# Reshaping a nanobody against a bacterial superoxide dismutase

A tyrosine on a helix, with a glutamate and a histidine about one turn away, marked the site where this nanobody met its target, a superoxide dismutase from Aeromonadales. All structures and binding effects described here came from prediction, and none from measurement.

Target sequence: MSFAITPLKFEKTAVPFLSENTFNFHHGKHFQTYIDTANKLVAGTDYEGKTLEEIITTASGPLFNNAAQAWNHAFYFNCIGTAKKEVPAKLLELINANFDSFESFAEKFIASATTNFGSGWTWLVQTGPNFLKIVNTSNAGNPMVDGFTPLLTVDVWEHAYYLDYQNRRADYLKDFVEYIDWEFVASNLK

Starting nanobody: DVQLQESGGGSVQAGGSLTLSCTASGLVSRIDVMGWYRQAPGKERELIATIFTGGIALYKDSVQGRFIITRDNTGDNTKSTVTLQMNRLKPEDTAVYYCNTWARSLGKNTWGQGTRVTVSS

This is the structural model for those sequences.
Amino acid sequence: MSFAITPLKFEKTAVPFLSENTFNFHHGKHFQTYIDTANKLVAGTDYEGKTLEEIITTASGPLFNNAAQAWNHAFYFNCIGTAKKEVPAKLLELINANFDSFESFAEKFIASATTNFGSGWTWLVQTGPNFLKIVNTSNAGNPMVDGFTPLLTVDVWEHAYYLDYQNRRADYLKDFVEYIDWEFVASNLK
Amino acid sequence: DVQLQESGGGSVQAGGSLTLSCTASGLVSRIDVMGWYRQAPGKERELIATIFTGGIALYKDSVQGRFIITRDNTGDNTKSTVTLQMNRLKPEDTAVYYCNTWARSLGKNTWGQGTRVTVSS
């Protein structure tokens, strides 16, 4: 079994805040490289036939790094929408219960992602039936290793936004939040 | 902190090539991004090529396929050199070219002095 790149669910020109060239690189080259490397690393090992999720929760070293980055990028691209959307009622109820309001959640998420030291990811995760949390991971880190359910992620590696925003990470994050595909995010709830 | 020293530039006929060089010194291990911007007469300064830790390079459409950015850190953790090889130059490439570094942990956006490139028809 080989891992394959997940196609974008939108045209590369359809996302208002990221350029086509950012997607040509980030999806077309960078994500593909993690897929290719993960396939090479599993070949001839006990991990052949395992899913990326199984590898993320059991492996270490280069195999973990490449499998997690492949999974993280696929998930990130699915979080991106082409239009502003409302948060589905069930998810909004949980956001309000855990963060007081959507506005408070958005401020905390952006602040956490802006100050995420180095390269990495910022996540909204479900930690229990009625509990949500914002967590940061460094590099290839993924919250499934702690038993959390990922709902939303944003890539804060510089290459995700630098062509369009340069060092203005906070501006990238404000625009990202405006174009989250909330239906995808809500679909991840357990 | 980070200091930049640029070199290269000059005048060339359309279709020709030039290489720009920028050497960063000081806290070079803290640099997350190095890149080249240009400012044509009467235009705003624009990022045209950038290179990240790990050697990943990105380009604006106007230079994609003609310009190559590379970064060399080998053997000397006190210096990092980024080069911009500019091929198949066009008159619209005429601009002042600026080296830039971004060090997120220092909050430091450092600029070179600028290097003029003139491309004649």
């Amino acid at each position: 079994m080989s891992f394959a790149i997940t196609p974008l669910k939108f045209e590369k020109t359809a996302v208002p805040f990221l350029s086509e060239n950012t997607f040509n690189f980030h999806h077309g080259k960078h994500f593909q490289t993690y897929i290719d490397t993960a396939n090479k690393l599993v070949a001839g090992t006990d991990y052949e036939g395992k899913t990326l999720e199984e590898i993320i929760t059991t492996a270490s070293g280069p195999l973990f790094n490449n499998a997690a980055q492949a999974w993280n990028h696929a998930f990130y691209f699915n979080c991106i929408g082409t239009a502003k959307k409302e948060v589905p009622a069930k998810l909004l109820e949980l956001i309000n219960a855990n963060f007081d309001s959507f506005e408070s959640f958005a401020e905390k998420f952006i602040a956490s992602a802006t100050t995420n030291f180095g390269s990495g990811w910022t996540w909204l995760v479900q930690t229990g039936p009625n509990f949500l949390k914002i967590v940061n991971t460094s590099n290839a880190g993924n919250p499934m290793v702690d038993g959390f359910t990922p709902l939303l992620t944003v890539d804060v590696w510089e290459h995700a936004y630098y062509l369009d925003y340069q060092n203005r990470r906070a501006d990238y994050l404000k625009d990202f939040v405006e174009y989250i595909d909330w239906e995808f995010v809500a679909s991840n709830l357990k | 902190d980070v200091q930049l020293q640029e070199s290269g530039g000059g005048s060339v006929q359309a279709g020709g090539s030039l290489t720009l060089s920028c050497t960063a010194s000081g806290l070079v291990s803290r640099i997350d991004v190095m890149g080249w911007y240009r400012q044509a007469p009467g235009k705003e300064r624009e990022l045209i090529a950038t290179i990240f830790t790990g050697g990943i390079a990105l380009y604006k459409d106007s230079v994609q396929g003609r310009f190559i950015i590379t970064r060399d850190n080998t053997g000397d953790n006190t210096k990092s050199t980024v080069t911009l090889q500019m091929n198949r130059l066009k008159p619209e490439d005429t601009a002042v070219y600026y080296c830039n570094t971004w060090a997120r942990s220092l909050g430091k956006n450092t600029w070179g002095q600028g290097t003029r490139v003139t491309v004649s028809s």

Residues are numbered sequentially along each chain, without an antibody numbering scheme. In the starting model, the target's Tyr162 was surrounded by the nanobody's Val33 in CDR1, Leu47 in the framework, Phe52 in CDR2 and Trp102 in CDR3. To one side, CDR2 covered the target's Phe25 and Leu163. To the other, the nanobody's Arg104 formed a salt bridge with the target's Glu158. Each variant was built from the best design so far, the incumbent, and compared with it. Every change was made in the nanobody.

Variant 1. Ile56Leu in CDR2 and Trp102Thr in CDR3 were together predicted to diminish binding sharply. Ile56 had rested against the target's Phe25, while Trp102 had hydrogen-bonded to Glu158 and lain against Tyr162 and Asn167. The variant could not be placed reliably on the target. Threonine is far too small to replace an indole ring, which was a plausible cause, although the change at 56 may have contributed.

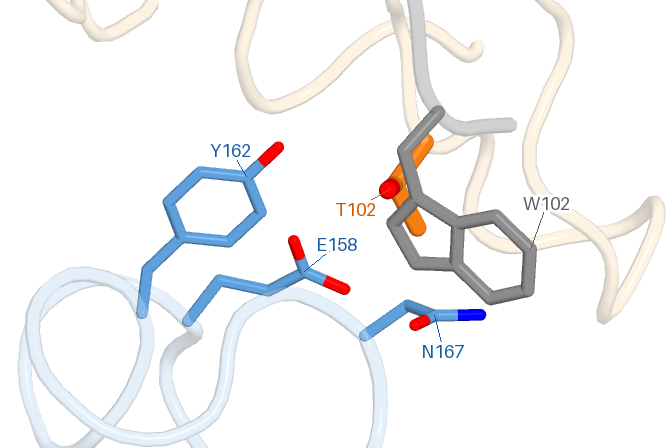
Trp102Thr beside the target's Glu158, Tyr162 and Asn167, with the old side chain in gray, the new one in orange and target residues in blue. Each close-up shows one of several predicted models, with close polar atoms joined by dashes; only those that persist from model to model count as bonds in the text.

Variant 2. Leu58Glu in CDR2, combined with Trp102Asp, ranked far worse, again with no dependable binding geometry. Leu58 had occupied a hydrophobic patch formed by the target's Phe25 and Leu163. A carboxylate there would be costly to bury, and another at 102 would face the acidic Glu158. Either could have been responsible, and the starting design remained the incumbent.

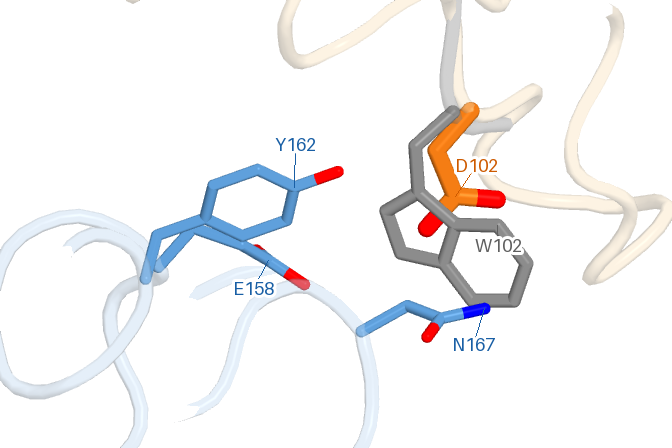
Trp102Asp near the target's Glu158, Tyr162 and Asn167, with the variant superimposed on the earlier design's pose.

Variant 3. With Thr50Val and Leu58Met in CDR2 and Ser105Trp in CDR3, the modelled interaction got much stronger. Thr50 had only grazed the target's Tyr162, whereas valine, with a methyl in place of the hydroxyl, settled against it. Met58 kept Phe25 and Leu163 and also reached His159. Trp105 found the target's Phe117, where serine had made no lasting contact. The nanobody's Tyr59 also came to touch Phe25, and its Arg104 leaned on Arg169. Better nonpolar coverage probably explained the gain, and all three changes were carried forward.

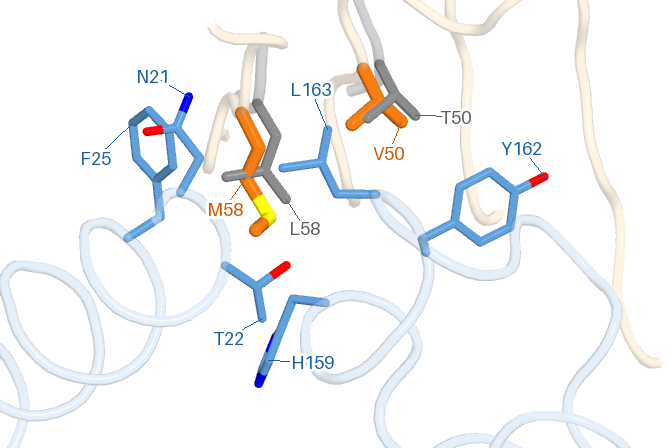
Leu58Met and Thr50Val among the target's Phe25, His159, Tyr162 and Leu163.

Variant 4. The combination of Val33Gln in CDR1, Ala57His in CDR2 and Arg104Met in CDR3 was predicted to be strongly deleterious. Val33 had fitted against the target's Glu158 and Tyr162, Ala57 had brushed Phe25, and Arg104 had supplied the salt bridge to Glu158. No trustworthy complex emerged, so crowding by the larger residues at 33 and 57 could not be separated from the loss of the charge.

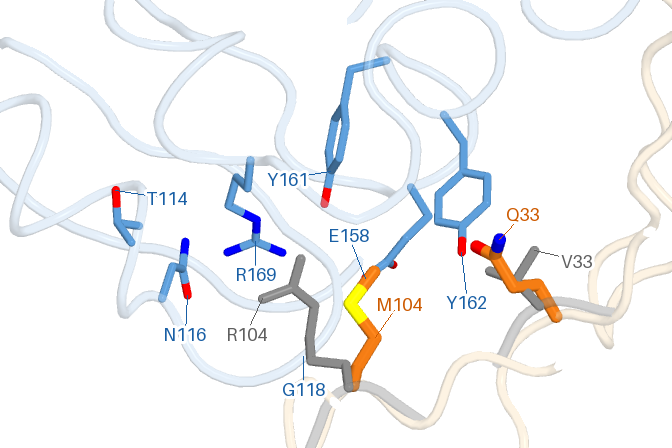
Arg104Met and Val33Gln overlaid on the earlier design's pose, near the target's Gly118, Glu158, Tyr162 and Arg169.

Variant 5. Met58Leu, a return to the original residue, was inferior by the score. Leucine still touched the target's Phe25 and Leu163 but fell short of His159. Nearby, the nanobody's Ile56 shifted from His30 to Phe25, and Tyr59 lost its contact with Phe25. This single change showed that methionine mattered in its own right, probably because its longer, flexible chain filled the patch better. Met58 stayed.

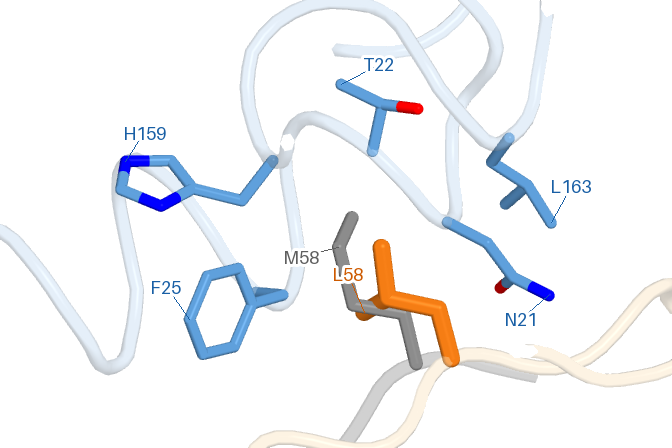
Met58Leu facing the target's Phe25, His159 and Leu163.

Variant 6. Tyr59Asp in CDR2 was predicted to boost binding. The position gave up its ring contact with the target's Phe25 but kept its backbone hydrogen bond to Asn21. The gains appeared in the adjoining framework: Lys60 hydrogen-bonded to the backbone of the target's Leu163, and Asp61 drew closer to Asn21, adding a backbone hydrogen bond. Removing the bulky ring may have let this stretch sit more snugly. The variant became the incumbent.

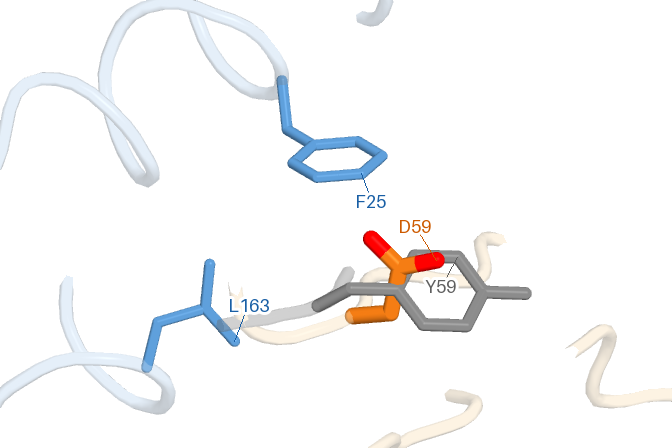
Tyr59Asp with the target's Phe25 and Leu163.

Variant 7. Asp59Tyr, paired with Asn109Asp in CDR3, ranked worse. Asp109 made a hydrogen bond to the target's Asn167, which asparagine had only skimmed, and Tyr59 returned to Phe25. However, the contacts just gained by the nanobody's Lys60 and Asp61 disappeared. That mirrored the previous variant and pointed to the tyrosine, though the effect of Asp109 alone remained unknown. Neither change was kept.

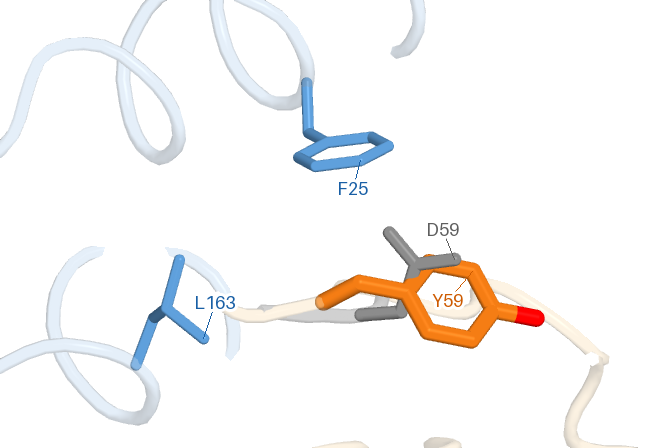
Asp59Tyr alongside the target's Phe25 and Leu163.

Variant 8. Arg104Trp made the modelled interaction weaker. Arginine had paired with the target's Glu158 while lying uncomfortably near the positive Arg169. Tryptophan removed that repulsion, spread across Phe117, Gly118, Glu158 and Arg169, and hydrogen-bonded to Glu158. The broader contact apparently did not make up for losing a salt bridge in this charged corner, so the incumbent stood.

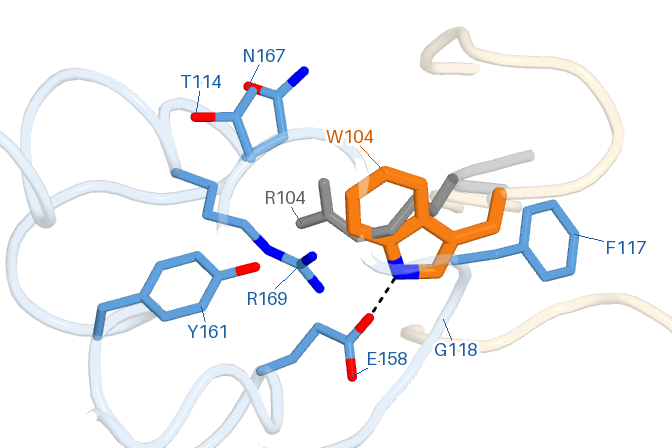
Arg104Trp among the target's Phe117, Gly118, Glu158 and Arg169.

Variant 9. Val33Ala together with Arg104Glu was predicted to be beneficial. The charge reversal switched partners: Glu104 formed a salt bridge with the target's Arg169, hydrogen-bonded to the backbone of Gly118 and touched Phe117, at the price of sitting near Glu158. The smaller Ala33 kept Tyr162 and let go of Glu158. Elsewhere, the nanobody's Met58 reached His30 and its Asn109 hydrogen-bonded to Asn167. Neither change was tested alone, so they shared the credit and both entered the incumbent.

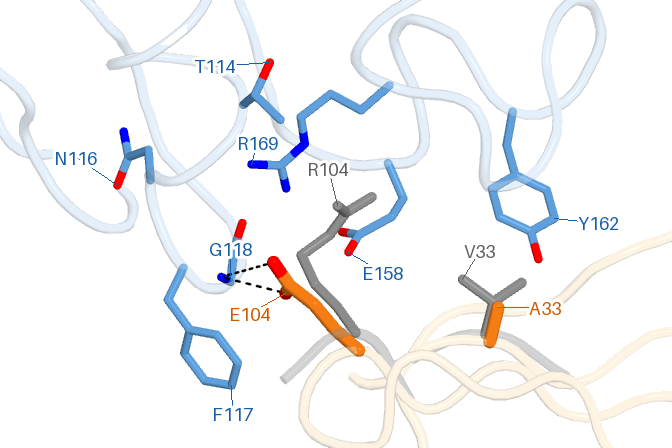
Arg104Glu and Val33Ala near the target's Phe117, Gly118, Glu158, Tyr162 and Arg169.

Variant 10. Asp32Leu in CDR1 was far inferior by the score. Asp32 had sat close to the target's Glu158, an apparent clash of like charges, and leucine replaced this with direct nonpolar contact. A greasy side chain may have shielded the carboxylate from water without offering it a hydrogen bond, though the contacts alone did not explain so large a drop.

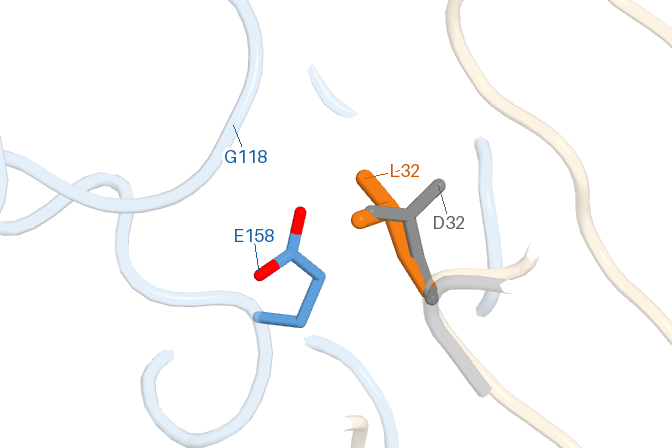
Asp32Leu next to the target's Gly118 and Glu158.

Variant 11. Phe52Tyr in CDR2 was predicted to diminish binding greatly. Phe52 had nestled among the target's Glu158, His159 and Tyr162, and adding just a hydroxyl left the nanobody without a credible placement. The likely reading was a tight niche with no room, or no polar partner, at the tip of the ring.

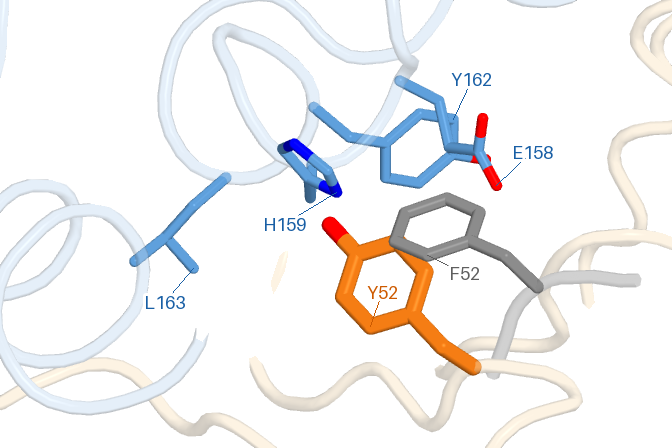
Phe52Tyr amid the target's Glu158, His159, Tyr162 and Leu163.

Variant 12. Val50Asn and Phe52Ile in CDR2, with Asn100Arg in CDR3, ranked much worse and gave no reliable complex. All three positions had bordered the target's Tyr162, Val50 and Phe52 closely and Asn100 only lightly. Adding polarity, removing a ring and introducing a long charged chain probably disrupted its surroundings, but no one change could be blamed.

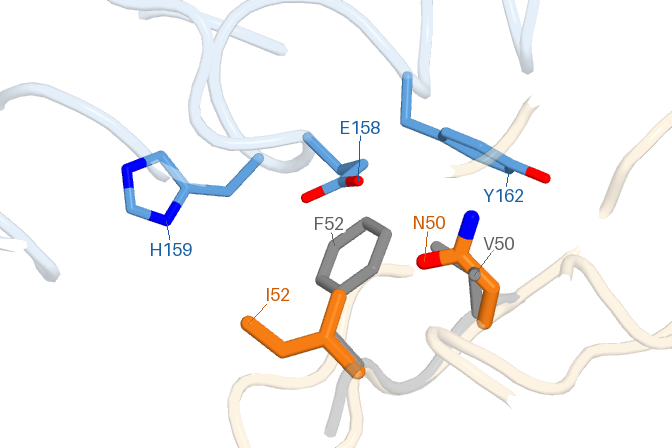
Phe52Ile and Val50Asn, placed on the earlier design's pose, by the target's Glu158, His159 and Tyr162.

Variant 13. After Asp59Arg, the modelled interaction got far weaker. Arginine kept the backbone hydrogen bond to the target's Asn21 and touched Phe25, but it brought a positive charge near the target's Lys29. The nanobody's Lys60 also lost its hold on Leu163. As with tyrosine, a large residue here seemed to unsettle the neighbouring framework, and charge repulsion may have deepened the loss.

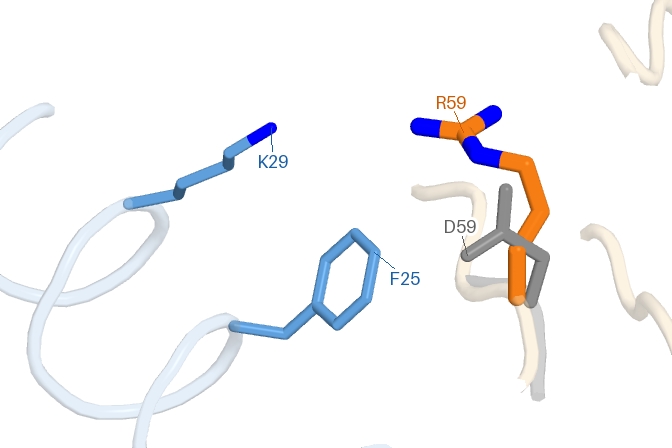
Asp59Arg near the target's Phe25 and Lys29.

Variant 14. Phe52Ile with Glu104Asn was predicted to be deleterious. Ile52 touched the same target residues as phenylalanine had. Asn104 kept Phe117 and Gly118 and gained a hydrogen bond to Glu158, but gave up the salt bridge to Arg169. The nanobody's Ile56, Met58 and Asn109 lost contact with His159, His30 and Asn167, respectively. The missing ring, the missing charge or both could have been the cause, and the incumbent was retained.

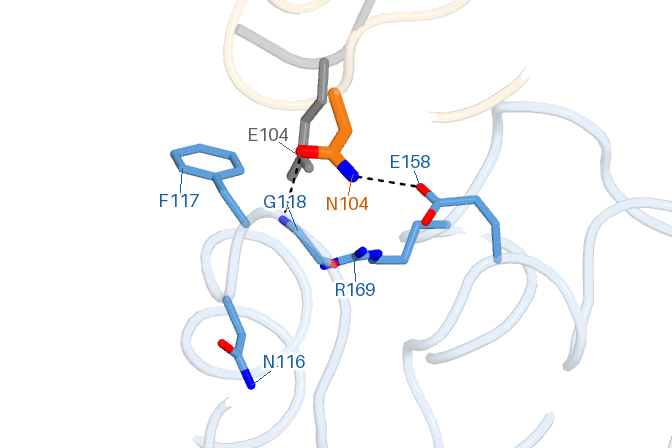
Glu104Asn with the target's Phe117, Gly118, Glu158 and Arg169.

Variant 15. Asp32Asn was predicted to be neutral. It traded the like-charge pairing with the target's Glu158 for a hydrogen bond, yet brought no clear advantage, so Asp32 stayed. Taken with the leucine result, this suggested that a small polar side chain mattered more here than its charge.

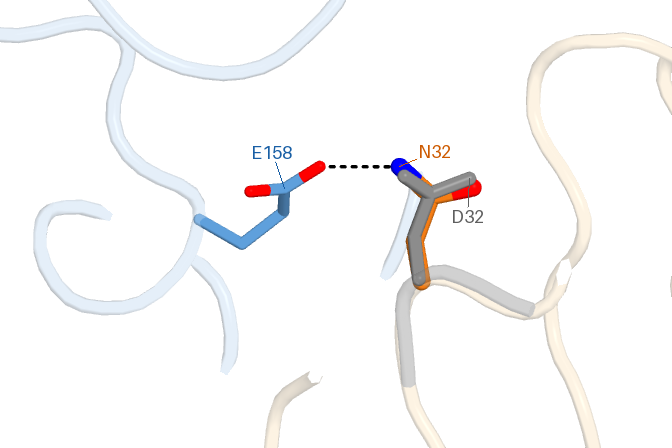
Asp32Asn beside the target's Glu158.

The best design overall was variant 9, carrying Val33Ala, Thr50Val, Leu58Met, Tyr59Asp, Arg104Glu and Ser105Trp. It ranked far better than the start, and its interface was predicted with confidence.

Final nanobody: DVQLQESGGGSVQAGGSLTLSCTASGLVSRIDAMGWYRQAPGKERELIAVIFTGGIAMDKDSVQGRFIITRDNTGDNTKSTVTLQMNRLKPEDTAVYYCNTWAEWLGKNTWGQGTRVTVSS

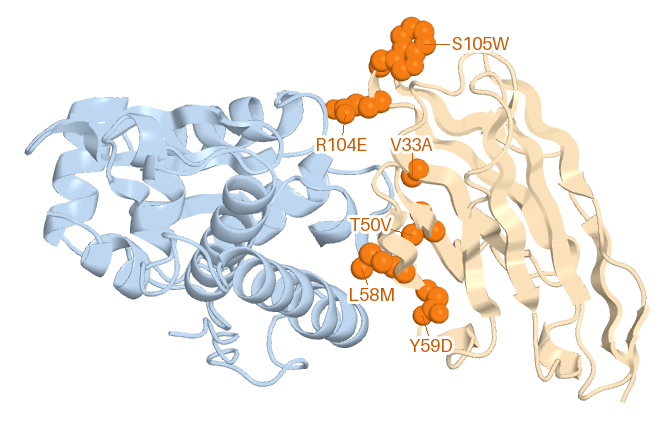
The final complex, with the target in pale blue, the nanobody in pale orange and side chains that differ from the start as orange spheres.

For this target, the predictions favored a close, largely nonpolar fit around Tyr162, supplied by the nanobody's Ala33, Val50, Phe52 and Trp102, although Trp102 was only ever replaced alongside other changes. They preferred methionine to leucine at 58, reaching across the target's Phe25, His30, His159 and Leu163. At 59 they favored the short, acidic aspartate, with Lys60 and Asp61 bonding to the target's Leu163 and Asn21. In CDR3, the best model paired Glu104 with the target's Arg169 and laid Trp105 against Phe117, each introduced as part of a combination. Position 32 accepted either aspartate or asparagine.

The predictions argued against a hydroxyl on the ring at 52, leucine at 32, and bulky or positive residues at 59. Every variant with an uncharged residue at 104 also ranked worse, suggesting that this position needed a salt bridge to either Glu158 or Arg169.